A glycine sits within a helix near the start of the target, with leucines and alanines around it. Having no side chain, it leaves the helix backbone exposed. The target is the NIF system FeS cluster assembly NifU C-terminal domain-containing protein from Pseudonocardiaceae, and the sequence used may be one domain of it.

Target sequence: MTPAAGARLGTLLATLLAGEHRRPAEELVRQLTDLYGDGLTRVVAALREHAPDLLDAIAADDVVTDLLVLHDLHPFGVAERVRLALERVGGDAGYLGLDGGVARVWLGGGCSGVPQSVVEAAVRDAAPEVTGVEFVTAFYQIGVGPPAGRAS

The starting design, a 63-residue minibinder: RIATLRRGKELILTSEDKEEIIRFFRENLSEEQAETSSALLRDGVSPDIAYILFFLFYISQPQ

In silico complex, binder last:
């Protein structure tokens, strides 16, 4: 789908919604979106089960990405899902990476007031494959070259 | 991005979500189209339809 096609569809939809045919237009769009969304759900489920690497490759296409996102089916990687969850929480927090299934998150200033339990719940909900969440506080390192953990 | 602005299994648009979408319309569409589309959001068109309208104009923007 080209950018021009998106704009033409948007203009047509807005015109119909502003006019006397609003309810039929809403129902048509809803039914079409549901129909295609059901089909895409089945495609994504099959790819996730049998060919997850292929799903990732297909989801990288610009048009496919947008369609999958519309239907809440995009197979965002762990890092992206965690970043989005942290952004939604609204605190000053950042994703540092995944180590052995444990997501590492730094928390900025305490001014946000967001509890760690809220942040952890958001991360686990967005990335169920995460086995734990480790919080890293900002601190000053002086004359130390500590290992960055074991395996990273 | 579109995932950042709207996400989740329940389509709920807060007043802040609507204002962000209206800002997008104002910044990226013609004056006439932006006003028409913004008026629809203000008139309380259902959240799923509002999201689809936003999506259609969003994908029309340069990558």
């Amino acid at each position: 789908m080209t950018p021009a096609a998106g704009a033409r569809l948007g203009t047509l939809l807005a015109t119909l919604l502003a006019g006397e045919h609003r309810r039929p237009a809403e129902e048509l769009v809803r039914q079409l979106t549901d129909l295609y969304g059901d089909g895409l759900t089945r495609v994504v489920a099959a790819l996730r089960e049998h060919a997850p690497d292929l799903l990732d490759a297909i989801a990288a296409d610009d048009v496919v990405t947008d369609l999958l996102v519309l239907h809440d089916l995009h197979p965002f990687g762990v890092a992206e899902r965690v970043r989005l969850a942290l952004e939604r929480v609204g605190g000053d927090a950042g994703y540092l990476g995944l180590d052995g299934g444990v997501a590492r998150v730094w928390l900025g200033g305490g001014c946000s007031g967001v509890p760690q339990s809220v942040v952890e719940a958001a991360v686990r909900d967005a990335a169920p494959e995460v086995t734990g969440v480790e919080f890293v506080t900002a601190f000053y390192q002086i004359g130390v070259g500590p290992p960055a953990g074991r395996a990273s | 991005r579109i995932a950042t602005l709207r996400r989740g299994k329940e389509l709920i648009l807060t007043s802040e979500d609507k204002e962000e979408i209206i800002r997008f319309f104002r910044e990226n569409l013609s004056e006439e189209q932006a006003e028409t589309s913004s008026a629809l959001l203000r008139d309380g068109v259902s959240p799923d339809i509002a999201y689809i309208l936003f999506f259609l104009f969003y994908i029309s923007q340069p990558q």

Every structure here is a computed model, and every effect on binding is predicted from such models rather than measured. Each mutant is compared with the baseline, the best design so far. The first baseline is the starting design, which cannot be placed on the target with confidence.

## Mutant 1: F55Y

The swap F55Y, in binder helix 4, is predicted to be harmless but no improvement. Tyrosine adds a hydroxyl to the ring, which rests against target Asp66, Leu67 and Leu70. There are no reliable contacts for the original phenylalanine to compare with, and the baseline stays.

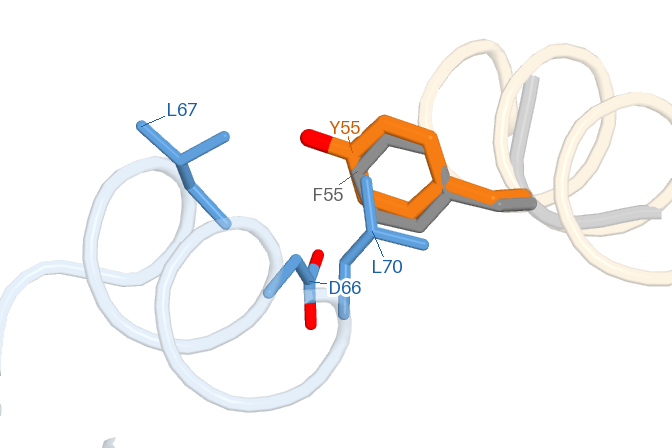
F55Y beside target Asp66, Leu67 and Leu70, with the old side chain gray, the new one orange and target residues blue. Dashes in these pictures mark polar contacts in a single prediction; the text follows the consensus of the predictions, so the two can differ.

## Mutant 2: Q63H

Q63H, at the binder's C-terminus, ranks about level with the baseline. The histidine forms a hydrogen bond to target Asp66, but a bond from a mobile chain end may be worth little. The swap is not kept.

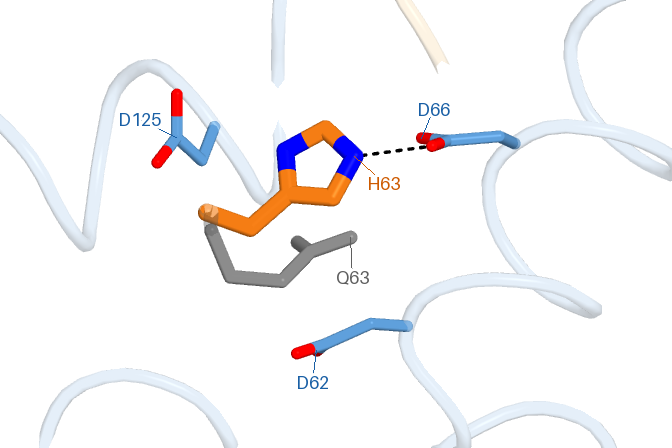
Q63H with target Asp62, Asp66 and Asp125, the old binder laid onto the new pose.

## Mutant 3: G44R

G44R, in a binder loop, comes out behind in the prediction. Neither version has a dependable pose, so contacts offer no explanation. Glycine allows backbone angles that other residues resist, and this loop may need them.

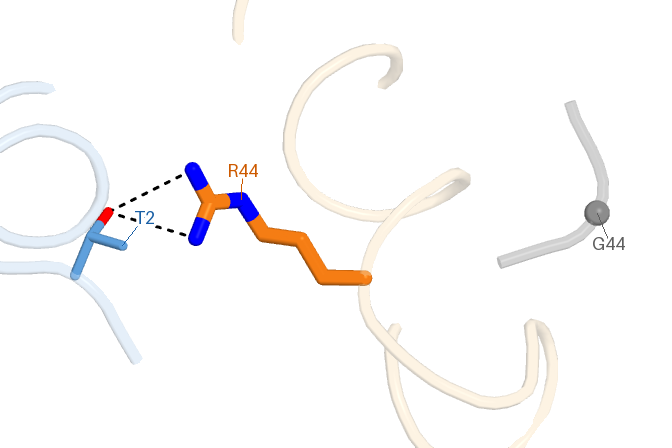
G44R near target Thr2, with the old binder superimposed on the new pose.

## Mutant 4: L53P

The calculation disfavors L53P, in binder helix 4. Placement on the target is uncertain before and after. Proline lacks the backbone NH that helical hydrogen bonding requires, so a distorted helix is a plausible cause.

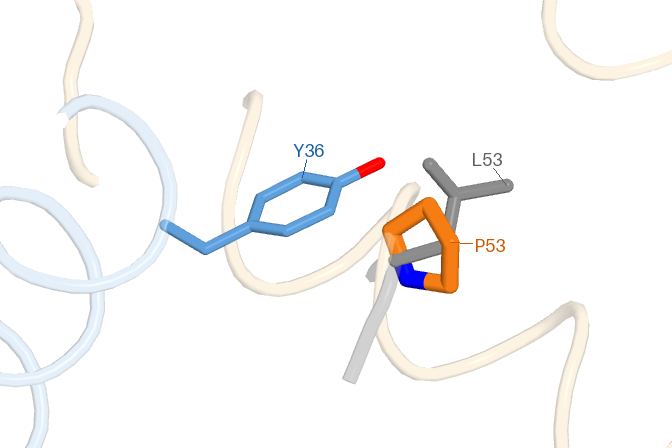
L53P near target Tyr36, with the old binder overlaid on the new pose.

## Mutant 5: D48A

D48A, also in helix 4, ranks lower. Alanine removes a negative charge that could pair with a basic side chain, but with neither design docked reliably, no particular lost contact can be blamed.

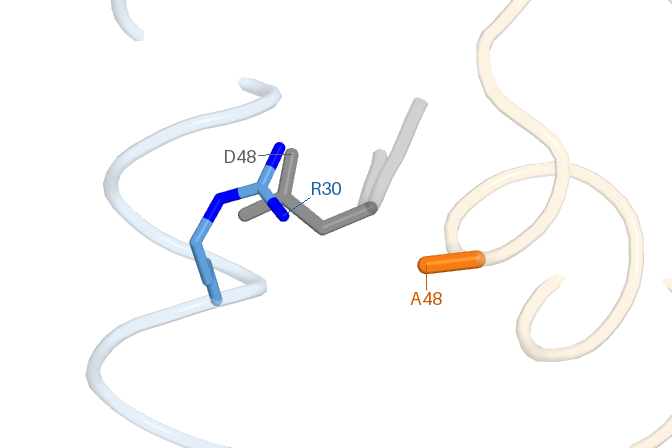
D48A beside target Arg30.

## Mutant 6: K9S

K9S, in binder helix 1, leaves the prediction essentially unchanged. A long, positive side chain becomes short and neutral, and the binder still finds no definite position. The starting design remains the baseline.

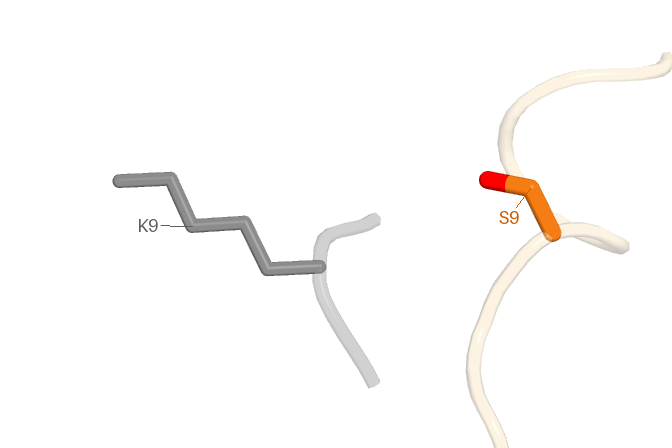
K9S with the old binder laid onto the new pose and no target residue near enough to draw.

## Mutant 7: L56F

With L56F, in helix 4, the binder is predicted to bind more tightly. Where the leucine had no trustworthy placement, Phe56 lies against target Leu9, Gly10 and Leu13. A flat ring probably suits this patch because it can cover the backbone exposed at the glycine while touching the leucines on either side. This mutant becomes the baseline.

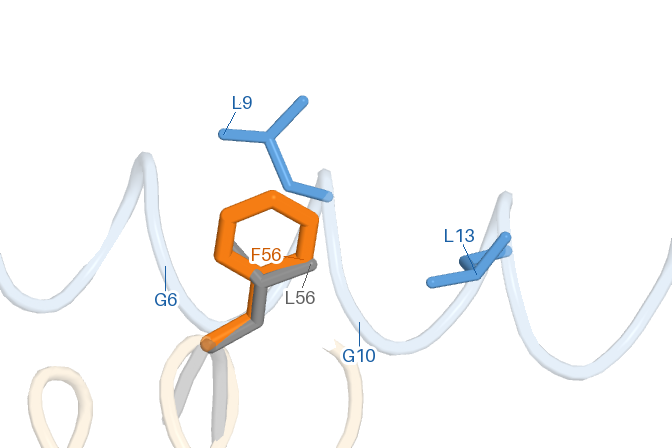
L56F with target Gly6, Leu9, Gly10 and Leu13, the old binder superimposed on the new pose.

## Mutant 8: T36I/S60T

The pair T36I/S60T is predicted to be harmful. In the baseline, Thr36 of binder helix 3 only grazes target Ala14 and Ala18, while Ser60 of helix 4 sits against target Pro3, Gly6 and Ala7. The mutant loses its well-defined pose. Threonine's extra methyl may crowd a close fit, though either swap could be responsible.

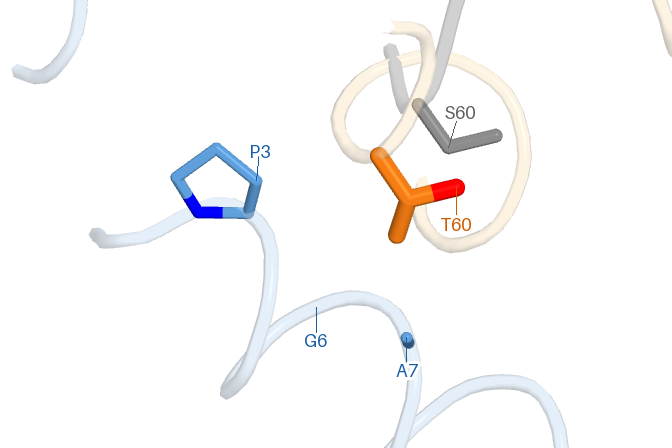
S60T beside target Pro3, Gly6 and Ala7.

## Mutant 9: L40F

L40F, in binder helix 3, ranks below the baseline. Leu40 nestles among target Ala14, Leu17 and Ala18, whereas the phenylalanine version cannot be placed reliably. Both side chains are hydrophobic, which suggests that the trouble is the size or shape of the ring.

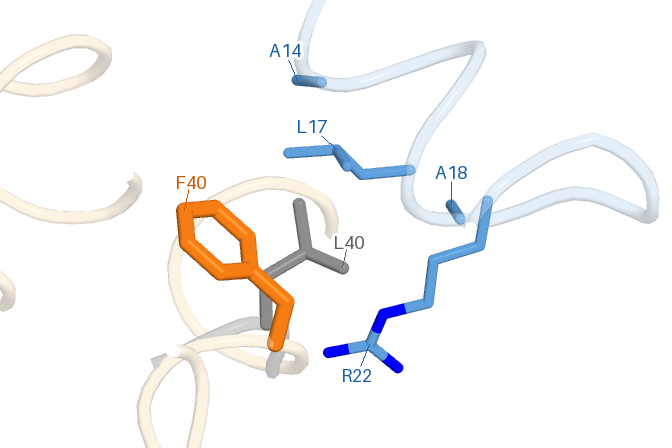
L40F laid onto the earlier design's pose, with target Ala14, Leu17, Ala18 and Arg22.

## Mutant 10: G44F

G44F comes out far behind in the prediction. Binder Gly44 makes no consistent contact with the target, yet replacing it leaves the pose uncertain. Arginine and phenylalanine differ greatly in chemistry and both do harm here, hinting that the loop needs glycine's small size or backbone freedom.

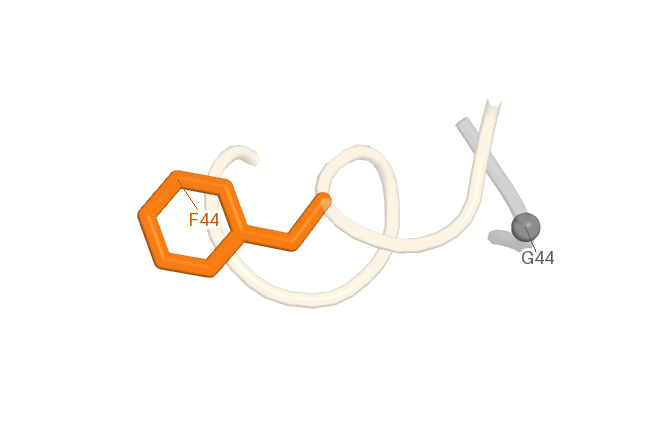
G44F overlaid on the earlier design's pose, with no target residue close enough to show.

## Mutant 11: L53R/S60R

L53R/S60R is strongly disfavored by the calculation. Binder Leu53 covers target Gly10, Leu13 and Ala14, and binder Ser60 meets target Pro3, Gly6 and Ala7. With the arginines, no convincing pose remains. Long, charged side chains probably find neither room nor an acidic partner in these patches, although their separate effects are unknown.

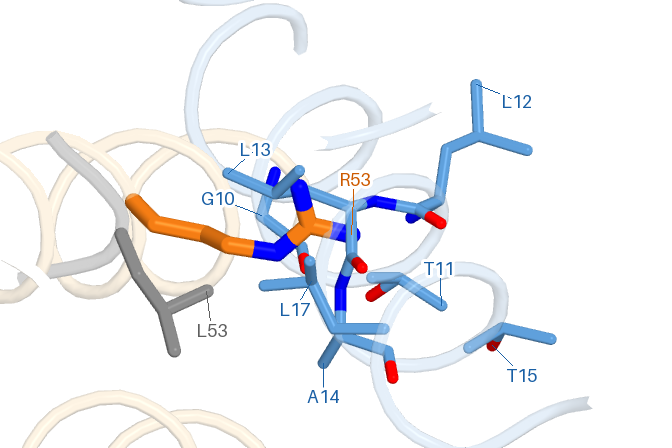
L53R laid onto the earlier design's pose, with target residues including Gly10, Leu13, Ala14 and Leu17.

## Mutant 12: S37Q/F56L

The S37Q/F56L mutant is predicted to bind more weakly. Ser37, in binder helix 3, merely brushes target Ala14, while binder Phe56 covers target Leu9, Gly10 and Leu13. After the swaps, the docking is again doubtful. Undoing the helpful L56F is a likely cause, but the glutamine may contribute.

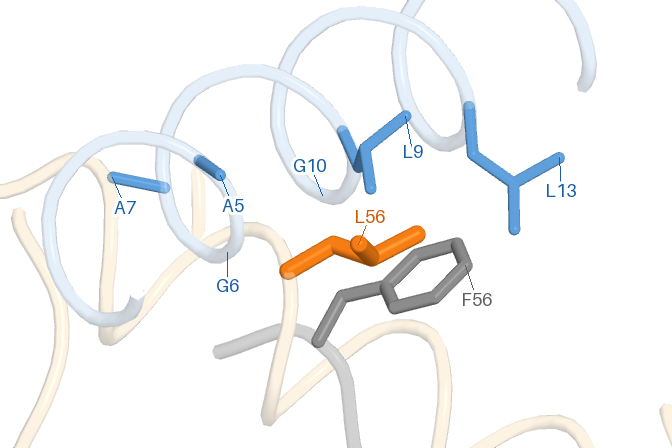
F56L superimposed on the earlier design's pose, with target residues including Gly6, Leu9, Gly10 and Leu13.

## Mutant 13: Q33D

Q33D, in binder helix 3, is neutral in the prediction. Glutamine hardly reaches target Thr11, whereas aspartate lies against it and forms a hydrogen bond. Elsewhere, binder Thr36 settles onto target Ala14, and binder Leu40 loses contact with target Ala18. The gains and the loss may cancel, and the swap is not carried forward.

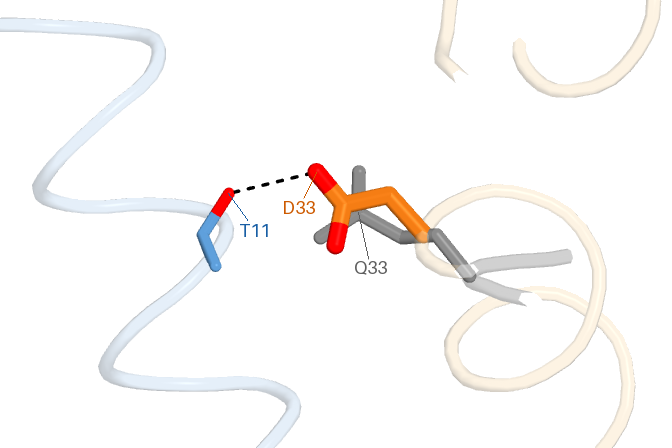
Q33D beside target Thr11.

## Mutant 14: I59L

I59L, in binder helix 4, is predicted to be harmful. Ile59 touches target Thr2, Gly6 and Asp66, but the leucine version has no secure pose. The two residues are isomers, so the position of the side-chain branch appears to matter here.

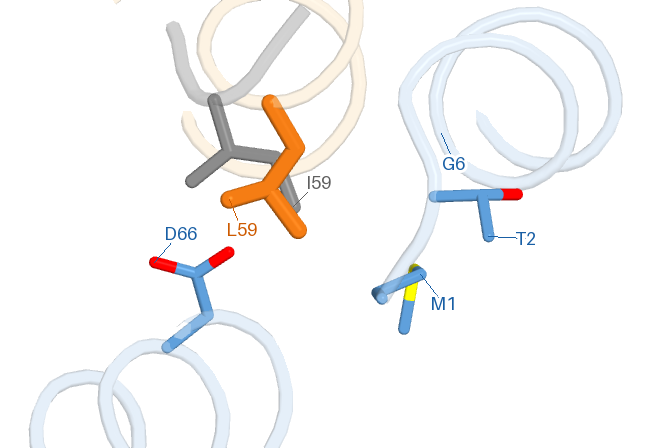
I59L with target Met1, Thr2, Gly6 and Asp66.

## Mutant 15: A39S/S46E

The calculation favors A39S/S46E. Position 39, in binder helix 3, has no lasting target contact in either form. In the loop that follows, Ser46 hydrogen-bonds to target Arg30, and Glu46 replaces this with a salt bridge. Glu46 also lies against target Glu26 and makes a backbone hydrogen bond with it, although this brings like charges close.

The pose shifts, adding a salt bridge from binder Arg6 to target Asp72 and backbone hydrogen bonds from binder Asp43 and Gly44 to target Arg22 and Arg23, respectively. These gains plausibly outweigh the repulsion, but neither swap is tested alone. Both enter the baseline, alongside L56F.

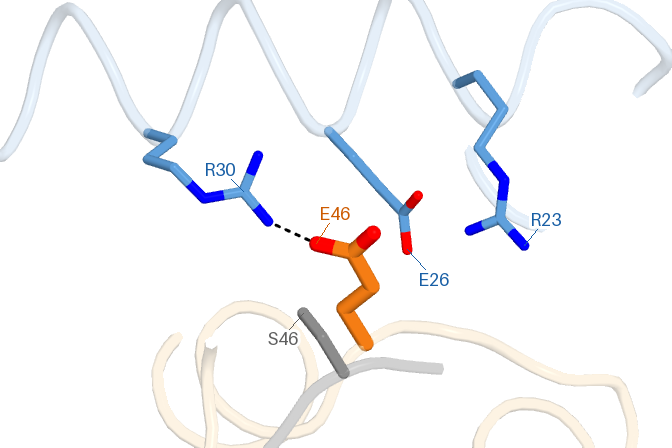
S46E with target Arg23, Glu26 and Arg30.

## Mutant 16: S60Q

S60Q, in binder helix 4, ranks far lower. Ser60 fits against target Gly6 and Ala7. Glutamine touches Pro3 and Ala7 instead, and the salt bridge from binder Arg6 to target Asp72 disappears. The longer side chain may prop the helices apart, which would fit the earlier losses in the pairs containing S60T and S60R.

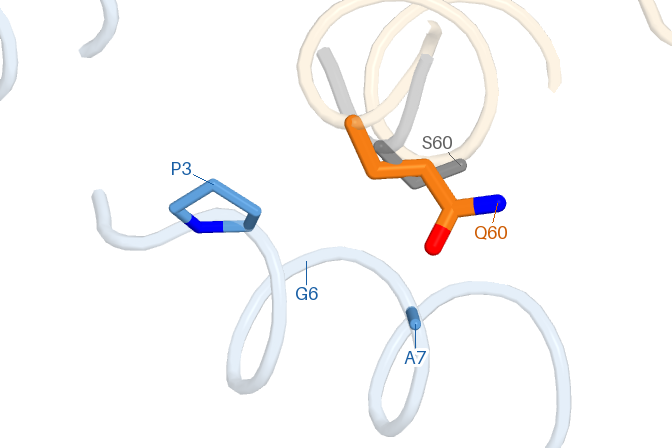
S60Q with target Pro3, Gly6 and Ala7, the old binder laid onto the new pose.

## Mutant 17: K18P

K18P, in binder helix 2, comes out far ahead in the prediction. Neither lysine nor proline makes a persistent target contact, so direct contacts do not explain the result. Elsewhere, binder Arg1 and Lys9 gain salt bridges to target Asp66 and Asp72, respectively, while binder Gly44 loses its backbone hydrogen bond to target Arg23. Proline is often tolerated near the beginning of a helix, and here it may stiffen the backbone in a way that helps position helix 1. The swap is kept.

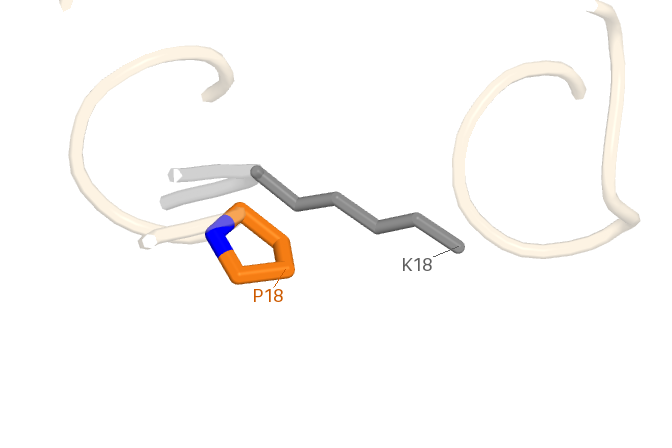
K18P, with no target residue near enough to draw.

## What the target wants

The best design is K18P/A39S/S46E/L56F. It ranks far higher than the start, and its interface is predicted with confidence.

Final sequence: RIATLRRGKELILTSEDPEEIIRFFRENLSEEQAETSSSLLRDGVEPDIAYILFFFFYISQPQ

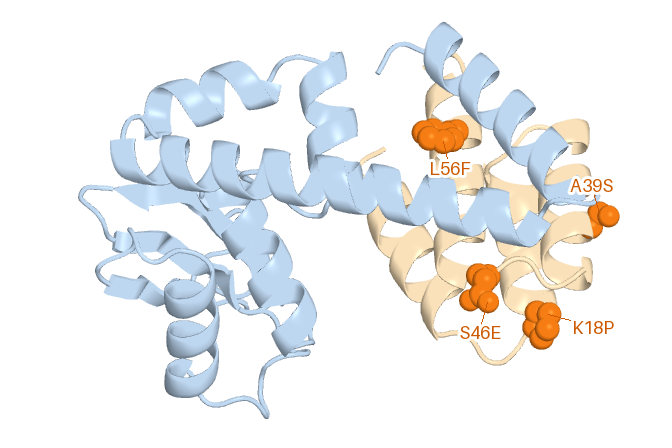
The whole final complex, with the target pale blue, the binder pale orange and the side chains that differ from the start as orange spheres.

The predictions favor a closely fitted hydrophobic face, built mainly from binder helix 4, against the target helix bearing Gly6 and Gly10. At binder position 56, an aromatic ring over target Leu9, Gly10 and Leu13 is preferred to leucine. Around it, the binder does best with leucine at 40 and 53, isoleucine at 59 and a small serine at 60. Binder Ile49 and Ile52, neither of them varied, extend this face to target Val29, and position 55 accepts phenylalanine or tyrosine in the starting background.

At the edges, the predictions favor complementary charges. In the final model, binder Asp43 and Asp48 pair with target Arg22 and Arg30, the latter perhaps explaining the cost of D48A, while binder Glu46 keeps its backbone hydrogen bond to target Glu26. Binder Arg1, Arg6 and Lys9 pair with target Asp66, Glu80 and Asp72, respectively. Glycine at binder position 44 and proline at 18 are also preferred, probably for the shape they give the backbone.

The calculations argue against extra bulk at binder positions 40, 44 and 60, altered branching at 59, removing the acid at 48, and proline, and probably arginine, at 53. An added peripheral hydrogen bond, as at 33 or 63, brings no predicted gain by itself.